Student: The target is an endonuclease VII domain-containing protein from Mycobacteriales.

Target sequence: MKNYGLTAEDYWKLYEHQRKINEANGLPGVCAICGKGKGLKKNLAVDHDHKTGYVRGLLETCCNRNVLGHLGDSIEALERAIEYLKNPPAFDVIGKVVAPIESGQGLDIRPETKEET

Starting nanobody: ELQLVESGGGLVQAGGSLTVSCAASGFTFPAIFMHWSRQAPGKERELVATIYDDGSTEYADTVKGRFTISRDNAKNTLYLQMNSLKPEDTAMYYCARLDSGDELIAYWGQGTQVTVSG

Structure prediction before any mutation:
């Protein structure tokens, strides 16, 4: 008797389903979020809802831990991240400013160059 | 370092037998399951045989009665005994493991080539 709800056939069905969707979108891997990783060089995790225990899909470990886990599985946090990218607060507050170059090459500032595009 | 390394592939005559092995290292949790899959050139990868933590096994219909999956827990090694080999069994054979650790990570080996000449 199997001691787990997830079978290898279930895993394989998820893997191929996700791979085919990503391929149709021009993505090379399996991860349902980033579209990367085939499980050979970068590992895939079986993501699950920690409150219900339900399997949700296969994700690269970075997407599982650093995207969903860091944001507490929160749809609201993810929606805020989407809105941040669409409307960066810097654009409204300071305008479009290019981040400084950390090397010395970025220090050659002439007075007539302050109007950079 | 967690890794799976397959070995034992090679060239074999149709009707012959071959055993491939998968050495696991670095794992501290039990496997939920381990399996062998294979991919022939130009074809999709297919599941071949699975062994679960309780020792139960499953096989693809195309290999039932000819292939046997087993493991040696003391050596951390998974085996696939392949008998009555056919040219259609020619493929790269991959070992995989679903680990029971908190993240439920699947690990794959790099594969071992089995070629069955007719």
């Amino acid at each position: 008797m199997k001691n787990y709800g997830l079978t290898a056939e279930d895993y394989w069905k998820l893997y191929e389903h996700q791979r085919k969707i990503n391929e149709a979108n021009g993505l090379p891997g399996v991860c349902a979020i980033c579209g990367k990783g085939k499980g050979l060089k970068k590992n895939l995790a079986v993501d699950h809802d920690h409150k219900t225990g339900y399997v949700r899909g296969l994700l690269e470990t970075c997407c599982n831990r650093n995207v969903l886990g860091h944001l507490g599985d929160s749809i609201e946090a993810l929606e805020r991240a989407i809105e941040y990218l669409k409307n960066p607060p810097a654009f409204d507050v300071i305008g479009k400013v290019v981040a400084p170059i950390e090397s010395g090459q970025g220090l050659d500032i002439r007075p007539e160059t302050k109007e950079e595009t | 370092e967690l890794q799976l390394v397959e070995s034992g592939g090679g060239l074999v005559q149709a009707g012959g037998s071959l055993t491939v092995s998968c050495a696991a290292s670095g794992f501290t949790f039990p496997a939920i399951f381990m399996h062998w899959s294979r991919q022939a050139p130009g074809k999709e990868r297919e599941l071949v045989a699975t062994i679960y933590d309780d020792g139960s096994t499953e096989y693809a219909d195309t290999v039932k009665g000819r292939f046997t999956i087993s493991r040696d827990n003391a050596k951390n090694t998974l085996y696939l005994q392949m008998n009555s080999l056919k040219p259609e069994d020619t493929a790269m054979y991959y070992c995989a493991r679903l680990d029971s650790g908190d993240e439920l990570i699947a690990y794959w080996g790099q594969g071992t080539q089995v070629t069955v000449s007719g």

Tutor: Every structure and binding effect here is a computer prediction, not a measurement.

Student: The first step makes Y52T and E58Q in the binder's CDR2. Y52 lies against target K2 and T7 and hydrogen-bonds to the backbone of A8, while binder E58 forms a salt bridge with K2. What happens?

Tutor: The pair is predicted to be tolerated, ranking about the same, so the starting nanobody remains the working design. T52 has no lasting contact, and Q58 only grazes target E9. The lost interactions apparently contribute little on balance.

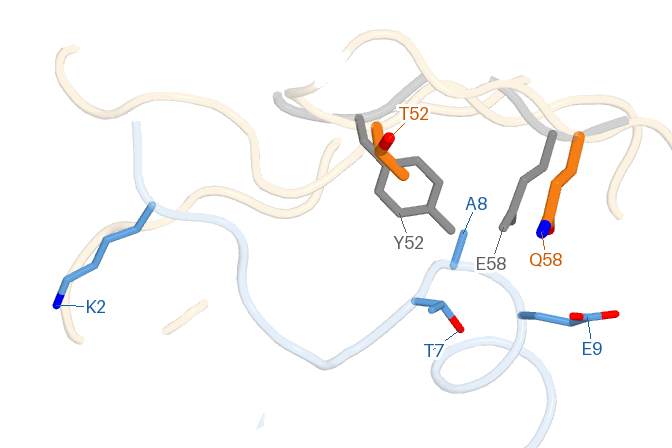
Binder Y52T and E58Q by target K2, T7, A8 and E9, with old side chains gray, new ones orange and target residues blue. These views use one predicted model apiece and draw its polar contacts as dashes; some don't hold up in repeat predictions, and the text doesn't count them.

Student: What about H35L in CDR1, where the histidine just brushes target A8 and W12?

Tutor: Computed binding goes up, and L35 enters the working design. The leucine only skims target A8, so contacts don't explain the gain. A nonpolar side chain may simply suit the space beside this hydrophobic helix face.

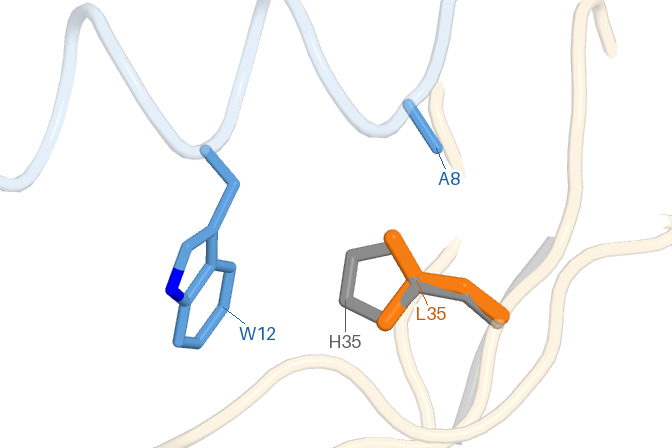
Binder H35L beside target A8 and W12.

Student: Next come F33V and A106L. Binder F33 rests on target T7, A8 and Y11. A106, in CDR3, touches target Y11 and shares a backbone hydrogen bond with target L44.

Tutor: This variant ranks far worse and cannot be placed reliably on the target. Losing the broad aromatic ring could be responsible, but the two substitutions can't be judged separately.

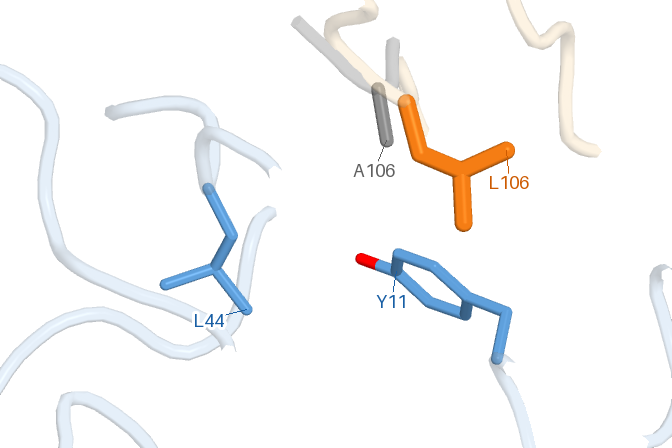
Binder A106L beside target Y11 and L44.

Student: And F33L with Y107V? That changes the same ring, plus a CDR3 tyrosine lying against target N43.

Tutor: It is a poorer predicted binder, again with an uncertain binding position. Leucine keeps position 33 hydrophobic, so that property alone may be insufficient, although V107 could also be at fault.

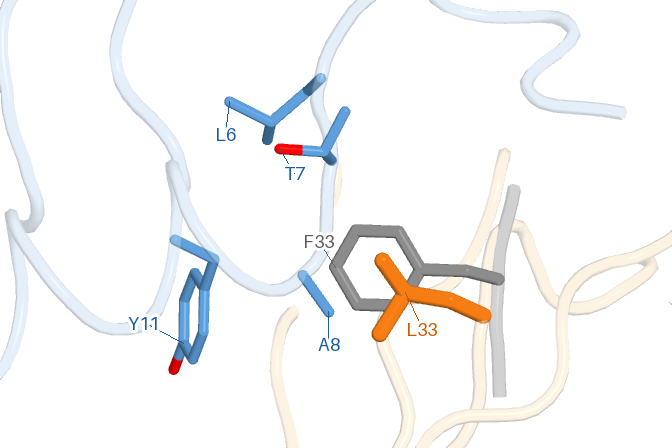
Binder F33L among target L6, T7, A8 and Y11.

Student: How do F33W and L35W fare? Binder F33 covers target T7, A8 and Y11, while binder L35 hardly reaches A8.

Tutor: Computed binding is essentially unchanged, and neither is kept. W33 retains those contacts and adds target L6, while W35 meets target Y11. There seems to be room for larger aromatic rings, but extra contact doesn't automatically bring a gain.

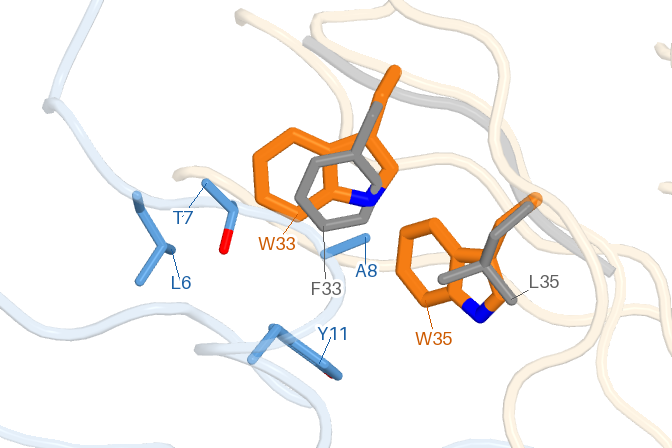
Binder F33W and L35W with target L6, T7, A8 and Y11.

Student: Now A106D and Y107F. The alanine touches target Y11 and pairs with the backbone of target L44, and the tyrosine leans on target N43.

Tutor: Together they are predicted to be advantageous, and both join the working design. D106 keeps the backbone pairing, sits against target Y11 and L44, and adds hydrogen bonds to Y11 and the L44 backbone. F107 has no stable contact in this model. Nearby, binder W108 gains a hydrogen bond to target Y11 and binder I105 reaches target A45, though binder E44 loses a salt bridge to target R19. A closer fit around CDR3 plausibly explains the gain, but neither substitution is isolated.

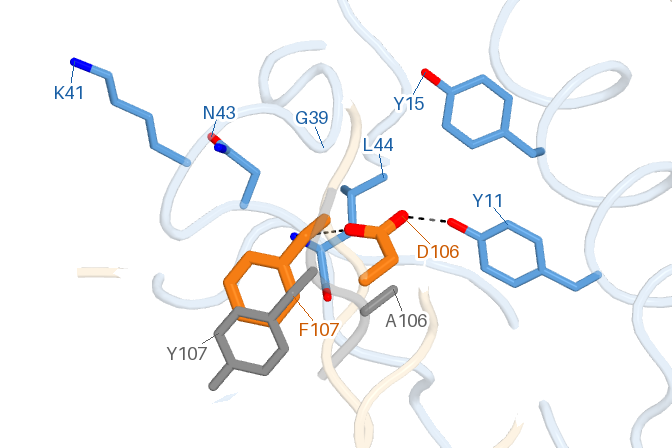
Binder A106D and Y107F with target Y11, N43, L44 and their neighbours.

Student: What does D53F do? This CDR2 aspartate makes only glancing contact with target M1.

Tutor: Computed binding goes down, so D53 stays. The phenylalanine hardly touches M1 either, so it may leave a large hydrophobic ring exposed to water. Elsewhere, binder E44 loses a salt bridge with target K20, which could contribute.

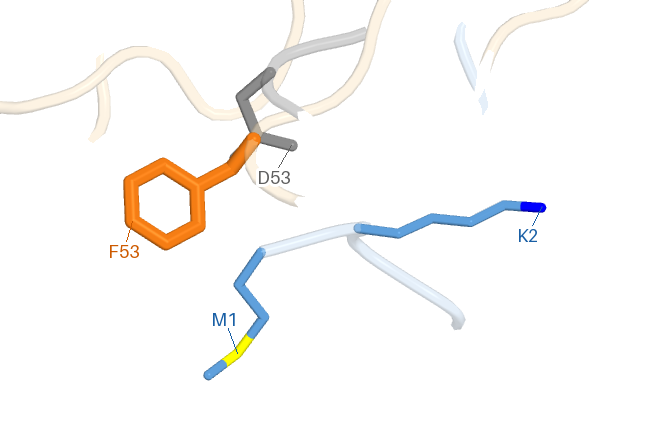
Binder D53F near target M1 and K2.

Student: The next step pairs L104I with D106M. Binder L104 contacts target Y4 and V46, with a backbone hydrogen bond to V46. Binder D106 has its hydrogen bonds to target Y11 and L44.

Tutor: This is a better predicted binder and becomes the working design. Both backbone pairings survive, with I104 against target V46 and M106 against target Y11. The aspartate's extra hydrogen bonds disappear, as does binder F33's contact with Y11, so these seem dispensable. Flexible, nonpolar methionine may fit the tyrosine ring without the cost of burying a charge, and branched isoleucine may favor the extended backbone that pairs with the target's strand. Either could account for the gain.

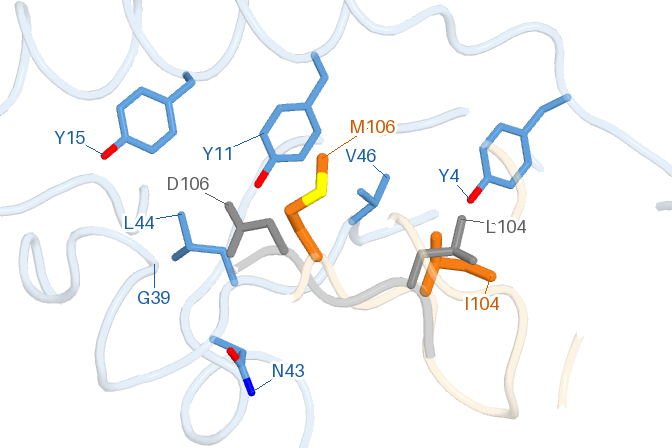
Binder L104I and D106M with target Y4, Y11, L44, V46 and nearby residues.

Student: How about I104T and F107L? The isoleucine lies along target V46, and in the working design the phenylalanine now touches target N43.

Tutor: The variant ranks worse. T104 keeps the V46 contact and backbone bond, and L107 still meets N43, so the contacts offer no explanation. Threonine is branched like isoleucine but more polar, and leucine lacks the ring, so reduced nonpolar surface is one possibility.

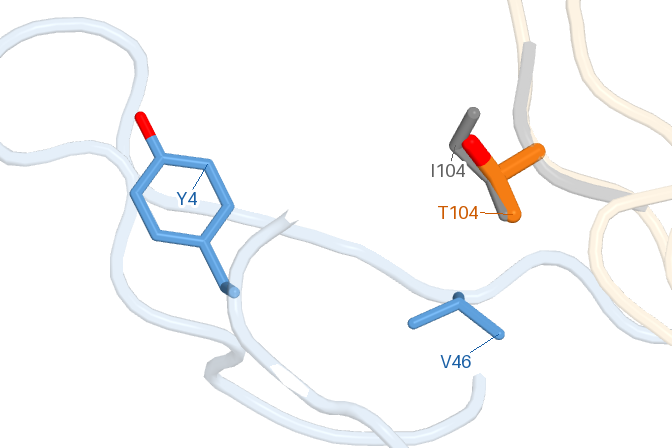
Binder I104T beside target Y4 and V46.

Student: Then E103R and F107P. Binder E103 hydrogen-bonds to target N64 and forms a salt bridge with target R65, while F107 has its contact with target N43.

Tutor: Computed binding goes down sharply. R103 loses both polar interactions and merely grazes target L44, and P107 just brushes target G39 and L40. Binder I105 also leaves target T61, and binder W108 leaves L40. Target R65 probably repels the arginine, and proline may distort the backbone beside the paired strand.

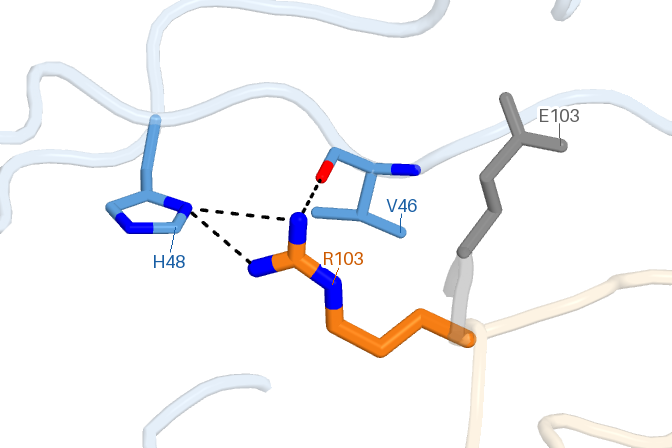
Binder E103R with target V46 and H48, the old binder overlaid on the new pose.

Student: What of F33T with L35I? Binder F33 now rests on target T7 and A8, and L35 lightly touches that same alanine.

Tutor: The pair is predicted to be severely damaging, with no dependable binding geometry to inspect. That fits a need for a ring at position 33, though the branched I35 might fit poorly too.

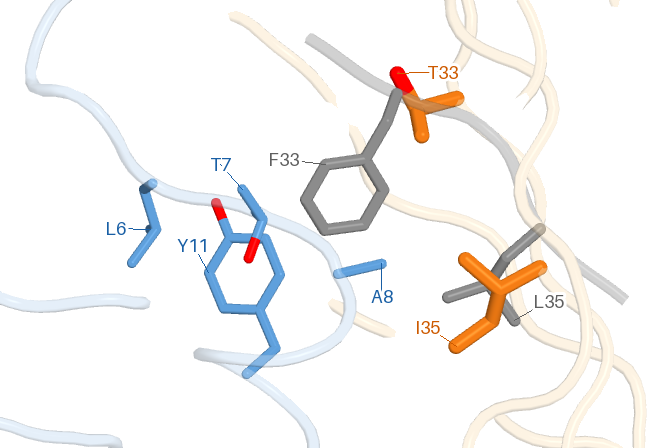
Binder F33T and L35I near target L6, T7, A8 and Y11.

Student: And I32V with L98D? I32 in CDR1 skims target Y4, and L98 in CDR3 skims target L6 and V46.

Tutor: This is expected to be a much weaker binder, and the model finds no convincing placement. Trimming isoleucine is chemically modest, so I suspect the charge introduced among hydrophobic residues, but the pair doesn't establish that.

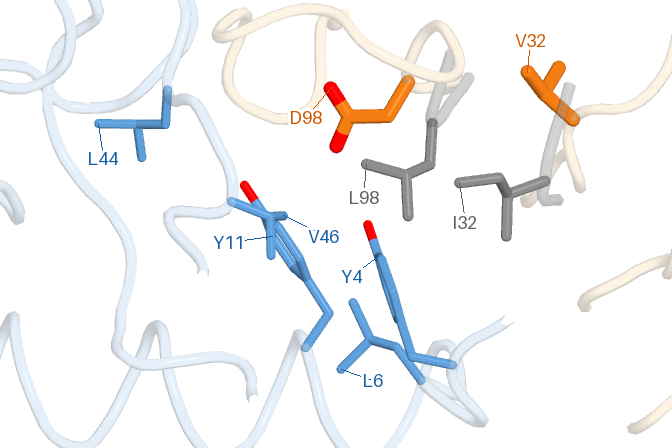
Binder I32V and L98D, overlaid on the earlier design's pose, with target Y4, L6, Y11, L44 and V46.

Student: Next are F33L and Y52F. Both original binder residues contact target T7. F33 also covers target A8, whose backbone hydrogen-bonds to Y52.

Tutor: The variant ranks far worse, and its placement is unreliable. Phenylalanine lacks tyrosine's hydroxyl, but losing that hydrogen bond is tolerated in the first step. Suspicion therefore falls more on F33L, which also appears in an earlier losing pair.

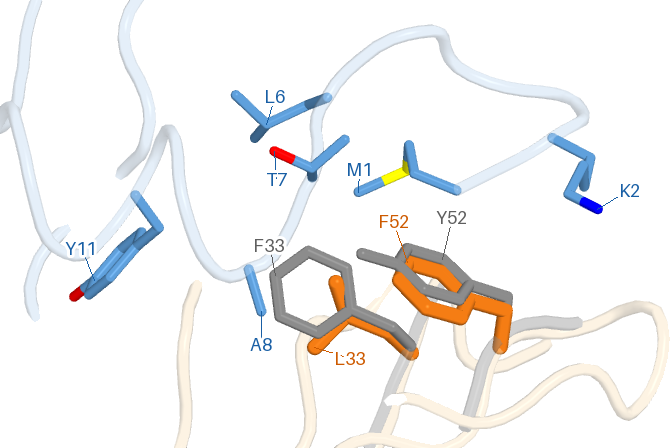
Binder F33L and Y52F with target M1, K2, L6, T7, A8 and Y11.

Student: I104L and M106A restore two starting residues. Currently I104 contacts target V46 and M106 contacts target Y11, and both pair with the target's backbone. What follows?

Tutor: It is a far poorer predicted binder. L104 and A106 keep those partners and backbone bonds, but binder E103 loses its hydrogen bond to target N64, and binder I105 loses target A45. The I104 and M106 side chains may help seat the whole segment, which backbone pairing alone doesn't seem to ensure.

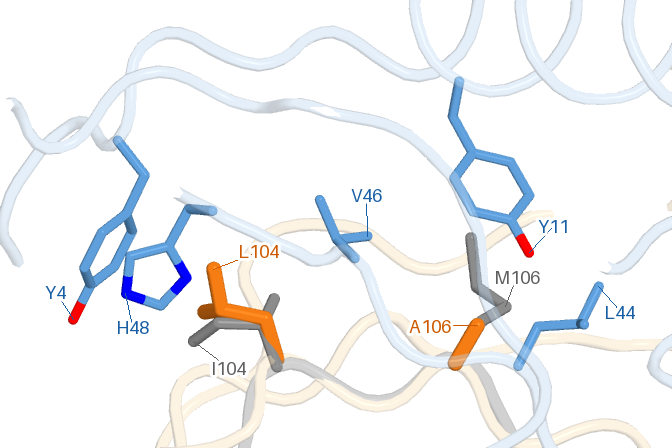
Binder I104L and M106A with target Y4, Y11, L44, V46 and H48.

Student: What about L98S and I105R? Binder L98 is at the fringe of target L6 and V46, while binder I105 nestles against target N43, A45 and T61.

Tutor: Computed binding goes down steeply, leaving no trustworthy pose. Both substitutions make a hydrophobic position polar, and arginine also adds length and charge. Either could disrupt the way CDR3 sits on the target.

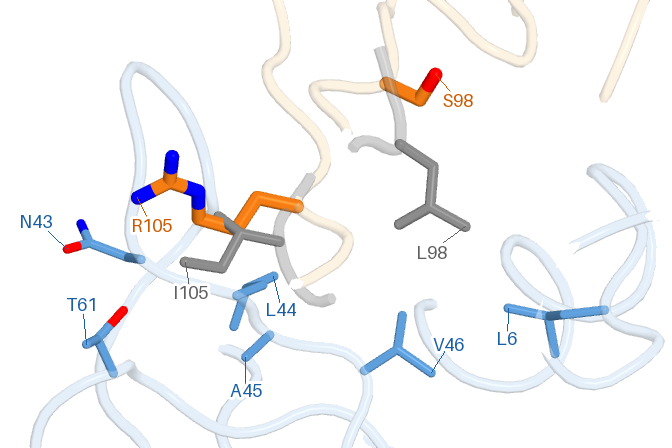
Binder L98S and I105R with target L6, N43, L44, A45, V46 and T61.

Student: And D53P in CDR2 with S100L in CDR3? Neither old residue has a consistent target contact in the working design.

Tutor: The variant ranks better, and both substitutions are kept. P53 and L100 each settle against target Y4, and binder L98 makes firmer contact with target V46. The two nonpolar side chains probably help bury the tyrosine ring, though their shares are unknown. The earlier F53 does not engage Y4, suggesting that placement matters as well as hydrophobicity.

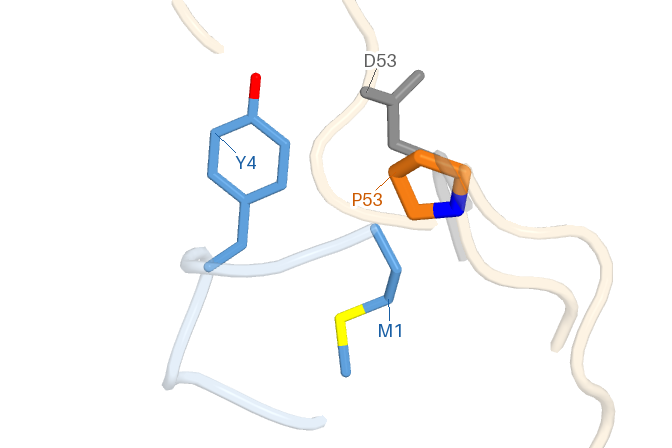
Binder D53P near target M1 and Y4.

Student: Which design is best overall?

Tutor: That one, carrying H35L, D53P, S100L, L104I, A106M and Y107F. It ranks far better than the start, and its predicted interface is moderately confident.

Final sequence: ELQLVESGGGLVQAGGSLTVSCAASGFTFPAIFMLWSRQAPGKERELVATIYPDGSTEYADTVKGRFTISRDNAKNTLYLQMNSLKPEDTAMYYCARLDLGDEIIMFWGQGTQVTVSG

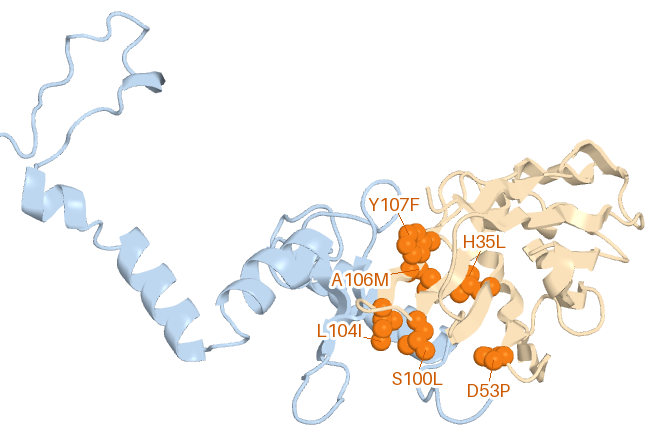
The final complex, with the target pale blue, the binder pale orange and side chains that differ from the start as orange spheres.

Student: So what does this target want from a binder?

Tutor: The predictions favor a CDR3 that pairs its backbone with target L44 and V46 and supports that pairing with nonpolar side chains. Binder I104 and L98 meet target V46, binder I105 meets target N43, A45 and T61, and binder M106 meets target Y11. On either side, acidic E103 complements target N64 and R65, and aromatic F107 lies against target N43.

They also favor an aromatic ring at binder position 33 over target T7 and A8, leucine over histidine at 35, and nonpolar residues at 53 and 100 that reach target Y4. The binder's framework residues S37, R45, L47 and W108 surround target W12, though no step tests them.

The changes to avoid are removing the ring at 33, making 98, 104 or 105 polar, reversing the charge at 103, putting proline at 107 or phenylalanine at 53, and reverting 104 and 106 together. Of those, only D53F is tested alone, so the other warnings are inferences from paired substitutions.